# Side-chain changes in a minibinder against a hemerythrin domain-containing protein

The target was a hemerythrin domain-containing protein from *Streptomyces europaeiscabiei*.

Target sequence: MHHRLREALSVTRASLADGTPGKAATRELLPYCHGFCTALDGHHQGEDRPLFPAVAAAHPELRPVLRSLEQDHSMIAHLTRGLRAAVDRAAPPEELDRHLEGIAAITENHFRYEERQLLTVLEPK

Starting binder: SRRERRENARVAKMLVKSFVRRAAAFGDMDPRIANVFLRMIDRARSVAEVARVNRRFERYLDAQ

In silico complex, binder last:
Amino acid sequence: MHHRLREALSVTRASLADGTPGKAATRELLPYCHGFCTALDGHHQGEDRPLFPAVAAAHPELRPVLRSLEQDHSMIAHLTRGLRAAVDRAAPPEELDRHLEGIAAITENHFRYEERQLLTVLEPK
Amino acid sequence: SRRERRENARVAKMLVKSFVRRAAAFGDMDPRIANVFLRMIDRARSVAEVARVNRRFERYLDAQ
Repeated sequence: MHHRLREALSVTRASLADGTPGKAATRELLPYCHGFCTALDGHHQGEDRPLFPAVAAAHPELRPVLRSLEQDHSMIAHLTRGLRAAVDRAAPPEELDRHLEGIAAITENHFRYEERQLLTVLEPK
Repeated sequence: SRRERRENARVAKMLVKSFVRRAAAFGDMDPRIANVFLRMIDRARSVAEVARVNRRFERYLDAQ
């Protein structure tokens, strides 16, 4: 369900962890951070419309879960805007790392909750 | 900026607190243990500190 996003985040964080402090590490990290922000935003936009309205129509009992997930998406988008702004400023790696560390932990927990609640509806056996 | 960092920490705290509350509501975590995590999150002063509490919370859940 979230394989590509987890992979994109892993590659981005590996780029940061492999990069020693320095200009070269910053240059490689910026495109990865930008790509991850774009992928995450696009994923949540596609979920918020049209996917979640269709799920709510078919499974009205899930509406509270879907509202909670949409609220998560709004807060995650706020954090992503912070990372994107730092990328636009070519911020140093330690600043990018602070953004990525928070986003990584939070998105993984959000993905696990969404999967627990929606996987059987979206990917039935 | 310092204002931006504080706002980011606030948002991160709201998210992880909701995750802890969900775990307790599902019965995956004793409410008393959930309250310990909620207090740890409240004391966090940065997104990085919140992320560390969240990782500990996830490890606790995985050990259940």

Every structure and every effect on binding described here was computed rather than measured.

## 1. Val47→Pro

When Val47→Pro was introduced, predicted binding was impaired relative to the starting design, the first reference. Val47, in the binder's third helix, had rested against target Gly102, and the mutant could not be placed reliably on the target. Proline lacks a backbone amide hydrogen and may have distorted this part of the helix.

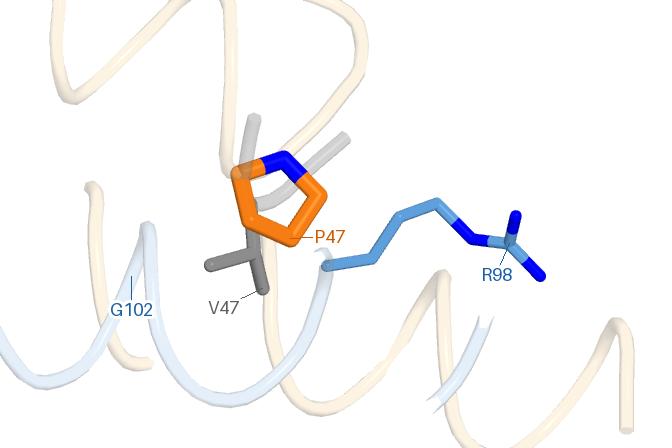
Val47→Pro near target Arg98 and Gly102, with the old side chain gray, the new one orange and target residues blue. In every panel, a dashed line is a polar contact in that particular model; only those that persist from model to model count as bonds in the text.

## 2. Leu15→Ile

With Leu15→Ile, the design was predicted to rank below the reference as a binder. Leu15, in the first helix, had nestled among target Asp72, Met75, Ile76 and Ile106, whereas the mutant's position was uncertain. Isoleucine is similarly hydrophobic but branches closer to the backbone, so shape probably mattered in this largely nonpolar patch.

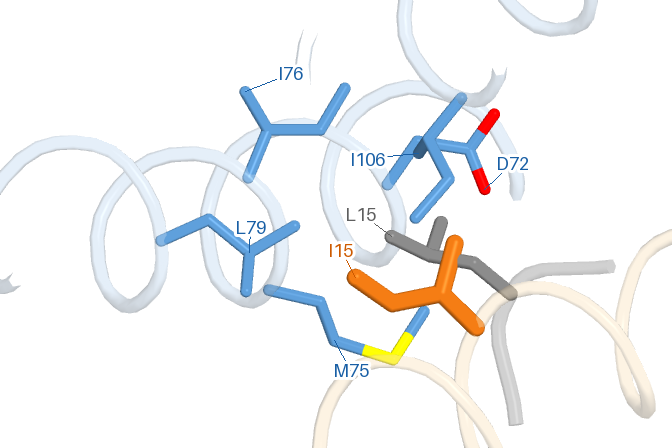
Leu15→Ile among target Asp72, Met75, Ile76, Leu79 and Ile106.

## 3. Phe19→His

The computed effect of Phe19→His was unfavorable for binding. One turn along from Leu15, Phe19 had lain against target Ile106, Asn109 and His110. No dependable arrangement emerged with histidine, whose smaller, more polar ring may have covered that surface less well.

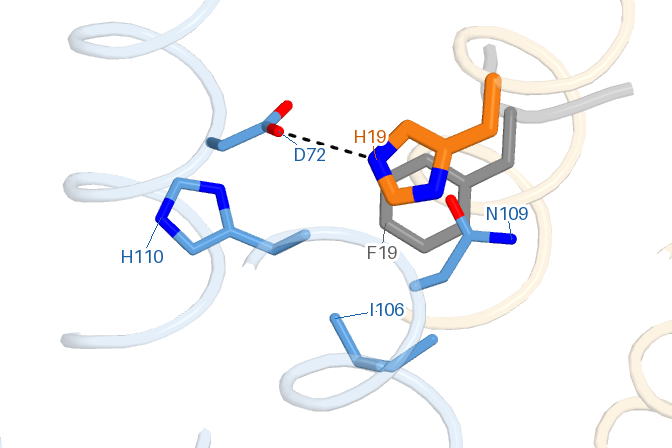
Phe19→His beside target Asp72, Ile106, Asn109 and His110.

## 4. Phe26→Arg

Phe26→Arg was predicted to leave complex formation essentially unaffected, and was not kept. Phe26, late in the first helix, had touched target Tyr113, Arg116 and Gln117. Arginine retained only Arg116, bringing like charges together.

The binder also lost Asp28's salt bridge to target Arg116 and Arg22's hydrogen bond to target Ser68. New contacts from binder Glu7 to target His78 and from binder Glu58 to target Asn109 may have compensated.

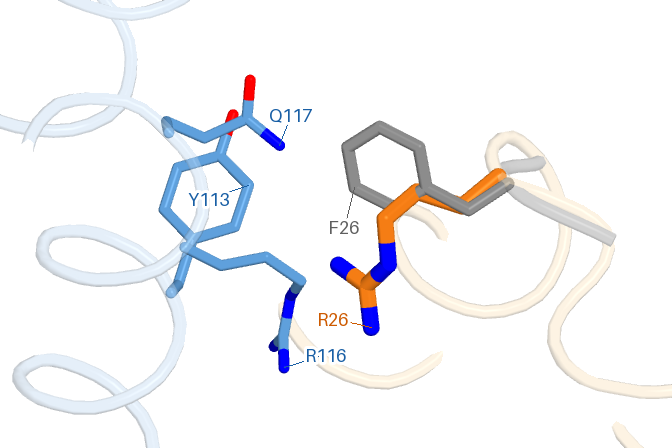
Phe26→Arg beside target Tyr113, Arg116 and Gln117.

## 5. Asp28→Glu

Under Asp28→Glu, the modelled affinity hardly moved, and the reference stood. Either acid at this binder loop position formed a salt bridge with target Arg116, suggesting that the loop could accommodate the extra methylene.

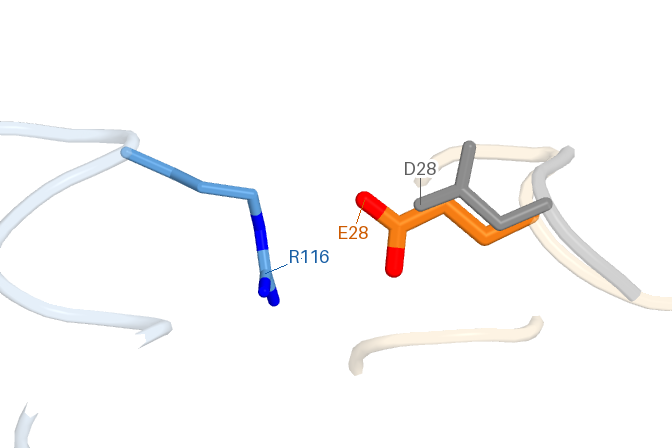
Asp28→Glu with target Arg116.

## 6. Arg22→Ala

For Arg22→Ala, predicted binding was far lower. From the first helix, Arg22 had formed a salt bridge with target Asp72, hydrogen-bonded to target Ser68 and leaned on target Tyr113. A methyl group offers neither the charge nor the reach for these interactions, which may explain why no convincing complex was found.

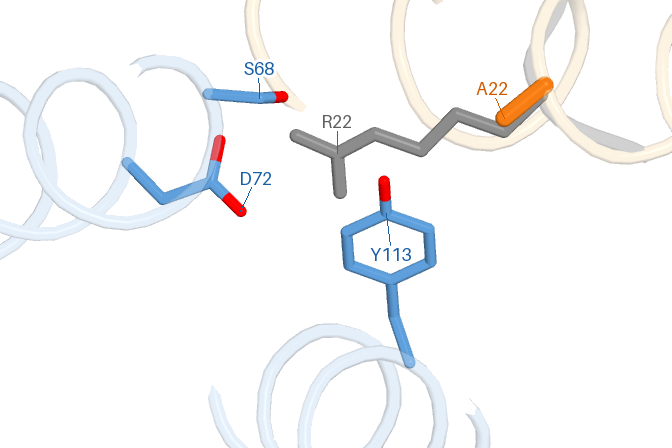
Arg22→Ala, superimposed on the reference pose, with target Ser68, Asp72 and Tyr113.

## 7. Asn54→Ser

When Asn54→Ser was introduced, predicted binding improved, and this mutant became the reference. Asn54, in the third helix, had hydrogen-bonded to the backbone of target Ala105; serine bonded to target Asn109 instead. Binder Phe57 also came against Asn109, while binder Arg22 lost its hydrogen bond to target Ser68. The shorter side chain perhaps let the helix settle more comfortably.

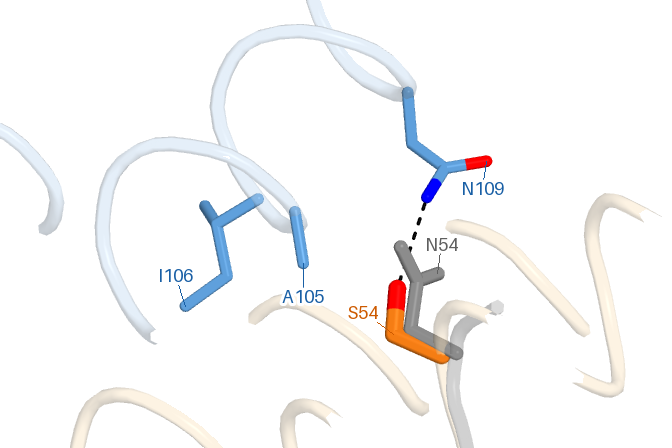
Asn54→Ser beside target Ala105, Ile106 and Asn109.

## 8. Glu7→Leu

With Glu7→Leu, the design fell below the new reference in predicted binding. Glu7, early in the first helix, had only grazed target His78, and leucine made fuller contact with it. That added contact did not explain the decline.

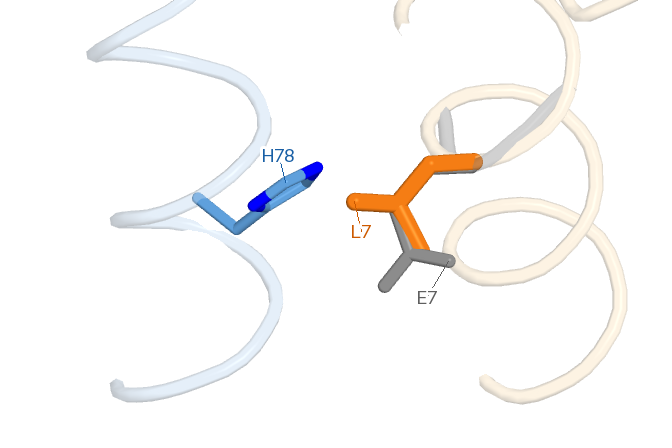
Glu7→Leu next to target His78.

## 9. Arg22→Gln

The modelled effect of Arg22→Gln was strongly unfavorable for binding. In the reference, binder Arg22 still paired with target Asp72 and lay against target Tyr113, but the mutant had no well-defined placement. Glutamine is polar yet shorter and neutral, so hydrogen-bonding ability alone was apparently insufficient.

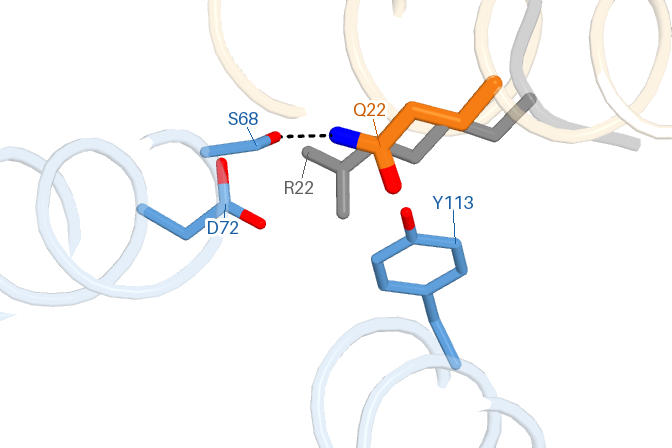
Arg22→Gln with target Ser68, Asp72 and Tyr113.

## 10. Glu7→Tyr

Glu7→Tyr was predicted to disfavor complex formation. The binder's glutamate had made only glancing contact with target His78, yet with tyrosine the complex could not be modelled with confidence. Together with the leucine result, this hinted that the position preferred glutamate to larger nonpolar surfaces, for reasons the contacts left open.

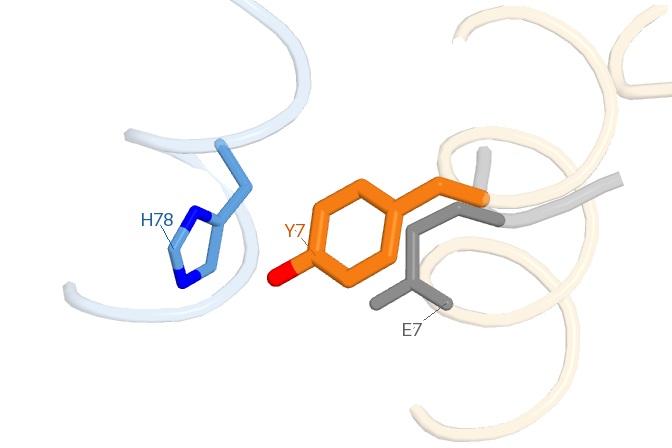
Glu7→Tyr next to target His78.

## 11. Asn8→Thr

Under Asn8→Thr, the computed affinity moved downward. Asn8, in the first helix, had hydrogen-bonded to target His78 and rested on target Leu79. Threonine merely brushed Leu79, and its hydroxyl presumably could not reach the histidine. Binder Glu7 gained contact with target His78 and binder Arg22 regained its bond to target Ser68, without making up the difference.

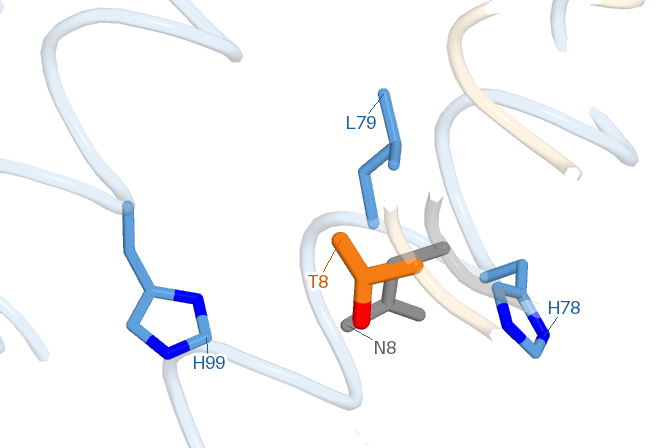
Asn8→Thr near target His78, Leu79 and His99.

## 12. Arg22→Met

For Arg22→Met, expected binding was much lower. Where binder Arg22 had engaged target Asp72 and Tyr113, the mutant gave no trustworthy binding geometry. Methionine keeps a long, flexible chain without the charge. Taken with alanine and glutamine, it pointed to the salt bridge as the likely requirement.

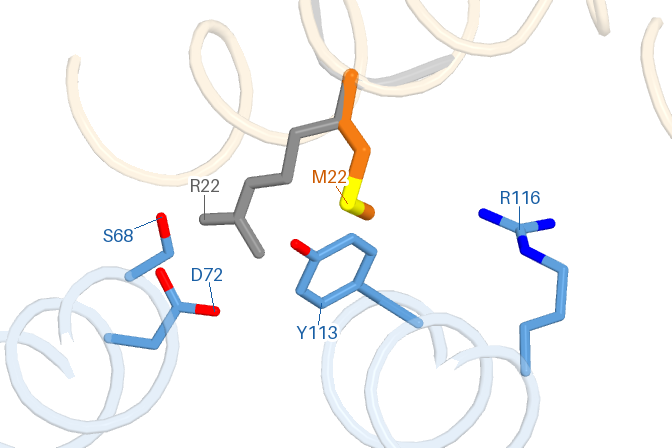
Arg22→Met, superimposed on the reference pose, with target Ser68, Asp72, Tyr113 and Arg116.

## 13. Glu58→Trp

When Glu58→Trp was introduced, the prediction was impaired binding. Glu58, in the third helix, had made a hydrogen bond to target Asn109 and a salt bridge with target Arg112. Tryptophan lay against both without polar bonds, and its bulky ring may have suited this polar patch poorly.

Elsewhere, binder Phe19 reached target Asp72 and binder Ser54 bonded to the backbone of target Ala105, while binder Phe26 lost contact with target Tyr113.

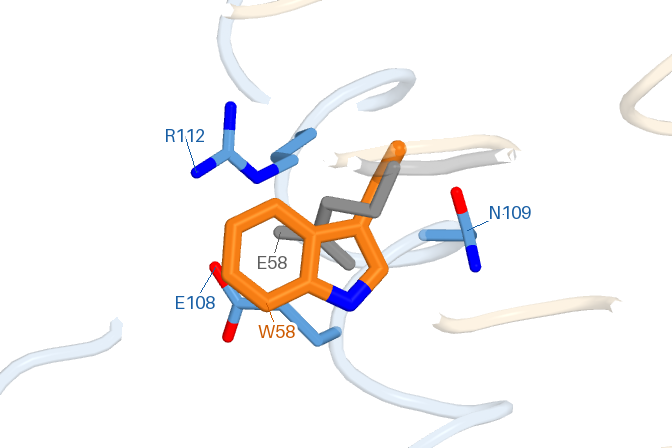
Glu58→Trp beside target Glu108, Asn109 and Arg112.

## 14. Ala48→Arg

With Ala48→Arg, the design was predicted to rank above the reference as a binder and replaced it, carrying Ser54 along. Ala48, in the third helix, had scarcely reached target Glu101. Arginine lay along that glutamate and formed a salt bridge with it, which probably outweighed the lost contact between binder Phe26 and target Tyr113.

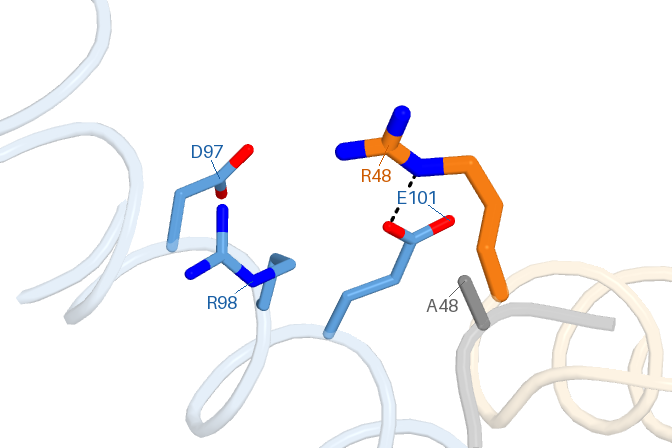
Ala48→Arg near target Asp97, Arg98 and Glu101.

## 15. Glu4→Gln

The predicted effect of Glu4→Gln was unfavorable for binding. Neither side chain, near the start of the binder's first helix, made a persistent contact with the target, so the contacts offered no explanation.

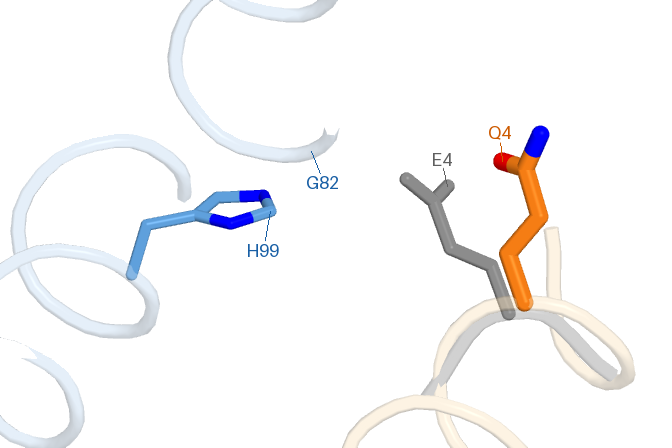
Glu4→Gln with target Gly82 and His99.

## 16. Glu58→Arg

Glu58→Arg was predicted to favor complex formation strongly, and was kept. In the current reference, binder Glu58 had touched and formed a salt bridge with target Arg112, but also sat near the like charge of target Glu108. Arginine hydrogen-bonded to target Asn109 and lay against both Asn109 and Arg112, despite the latter's positive charge.

Binder Ser54 gained contact with target Ala105, a hydrogen bond to its backbone, and another from its own backbone to target Asn109. Binder Arg22 lost contact with target Ser68. Relief of the repulsion from Glu108 and a richer network around Asn109 plausibly outweighed the lost salt bridge.

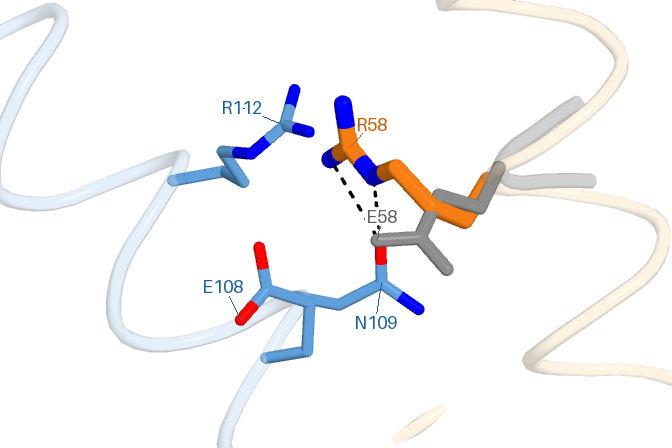
Glu58→Arg beside target Glu108, Asn109 and Arg112.

## The final design and what this target wants

The best design combined Asn54→Ser, Ala48→Arg and Glu58→Arg, all in the third helix. It was predicted to bind far better than the starting design, with a confidently modelled interface.

Final binder: SRRERRENARVAKMLVKSFVRRAAAFGDMDPRIANVFLRMIDRARSVREVARVSRRFRRYLDAQ

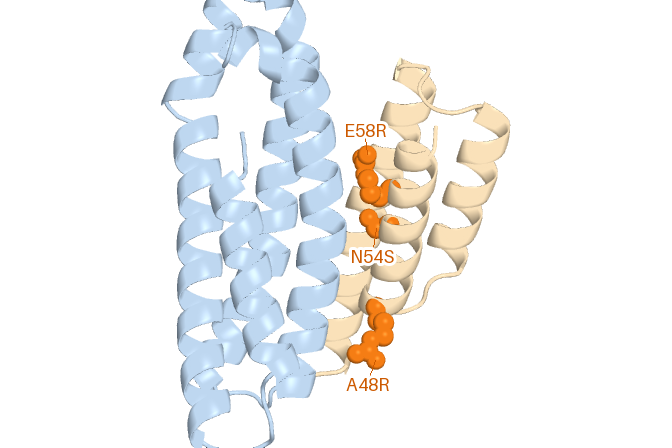
The final complex, with the target pale blue, the binder pale orange and the side chains that differ from the start as orange spheres.

On the binder's first helix, the predictions favored keeping a hydrophobic face: Leu15 against target Met75, Ile76 and Ile106, and Phe19 against target Ile106, Asn109 and His110. Binder Val11, Met14 and Val16 extended that face but were not varied. Arg22, paired with target Asp72, was the costliest residue to replace, and Asn8 supplied a hydrogen bond to target His78. Near target Arg116 there was more freedom, as binder position 26 accepted arginine and position 28 either acid.

On the third helix, the predictions favored arginine at 48 facing target Glu101, a small polar serine at 54 beside target Ala105 and Asn109, and a long, hydrogen-bonding arginine at 58. Binder Arg55 and Asp62, also never varied, formed salt bridges with target Glu101 and Arg112, respectively.

The predictions argued against uncharged residues at binder position 22, proline at 47, β-branched replacements at 8 and 15, histidine at 19 and tryptophan at 58. They also favored retaining the binder's Glu4 and Glu7, although these made little or no contact with the target.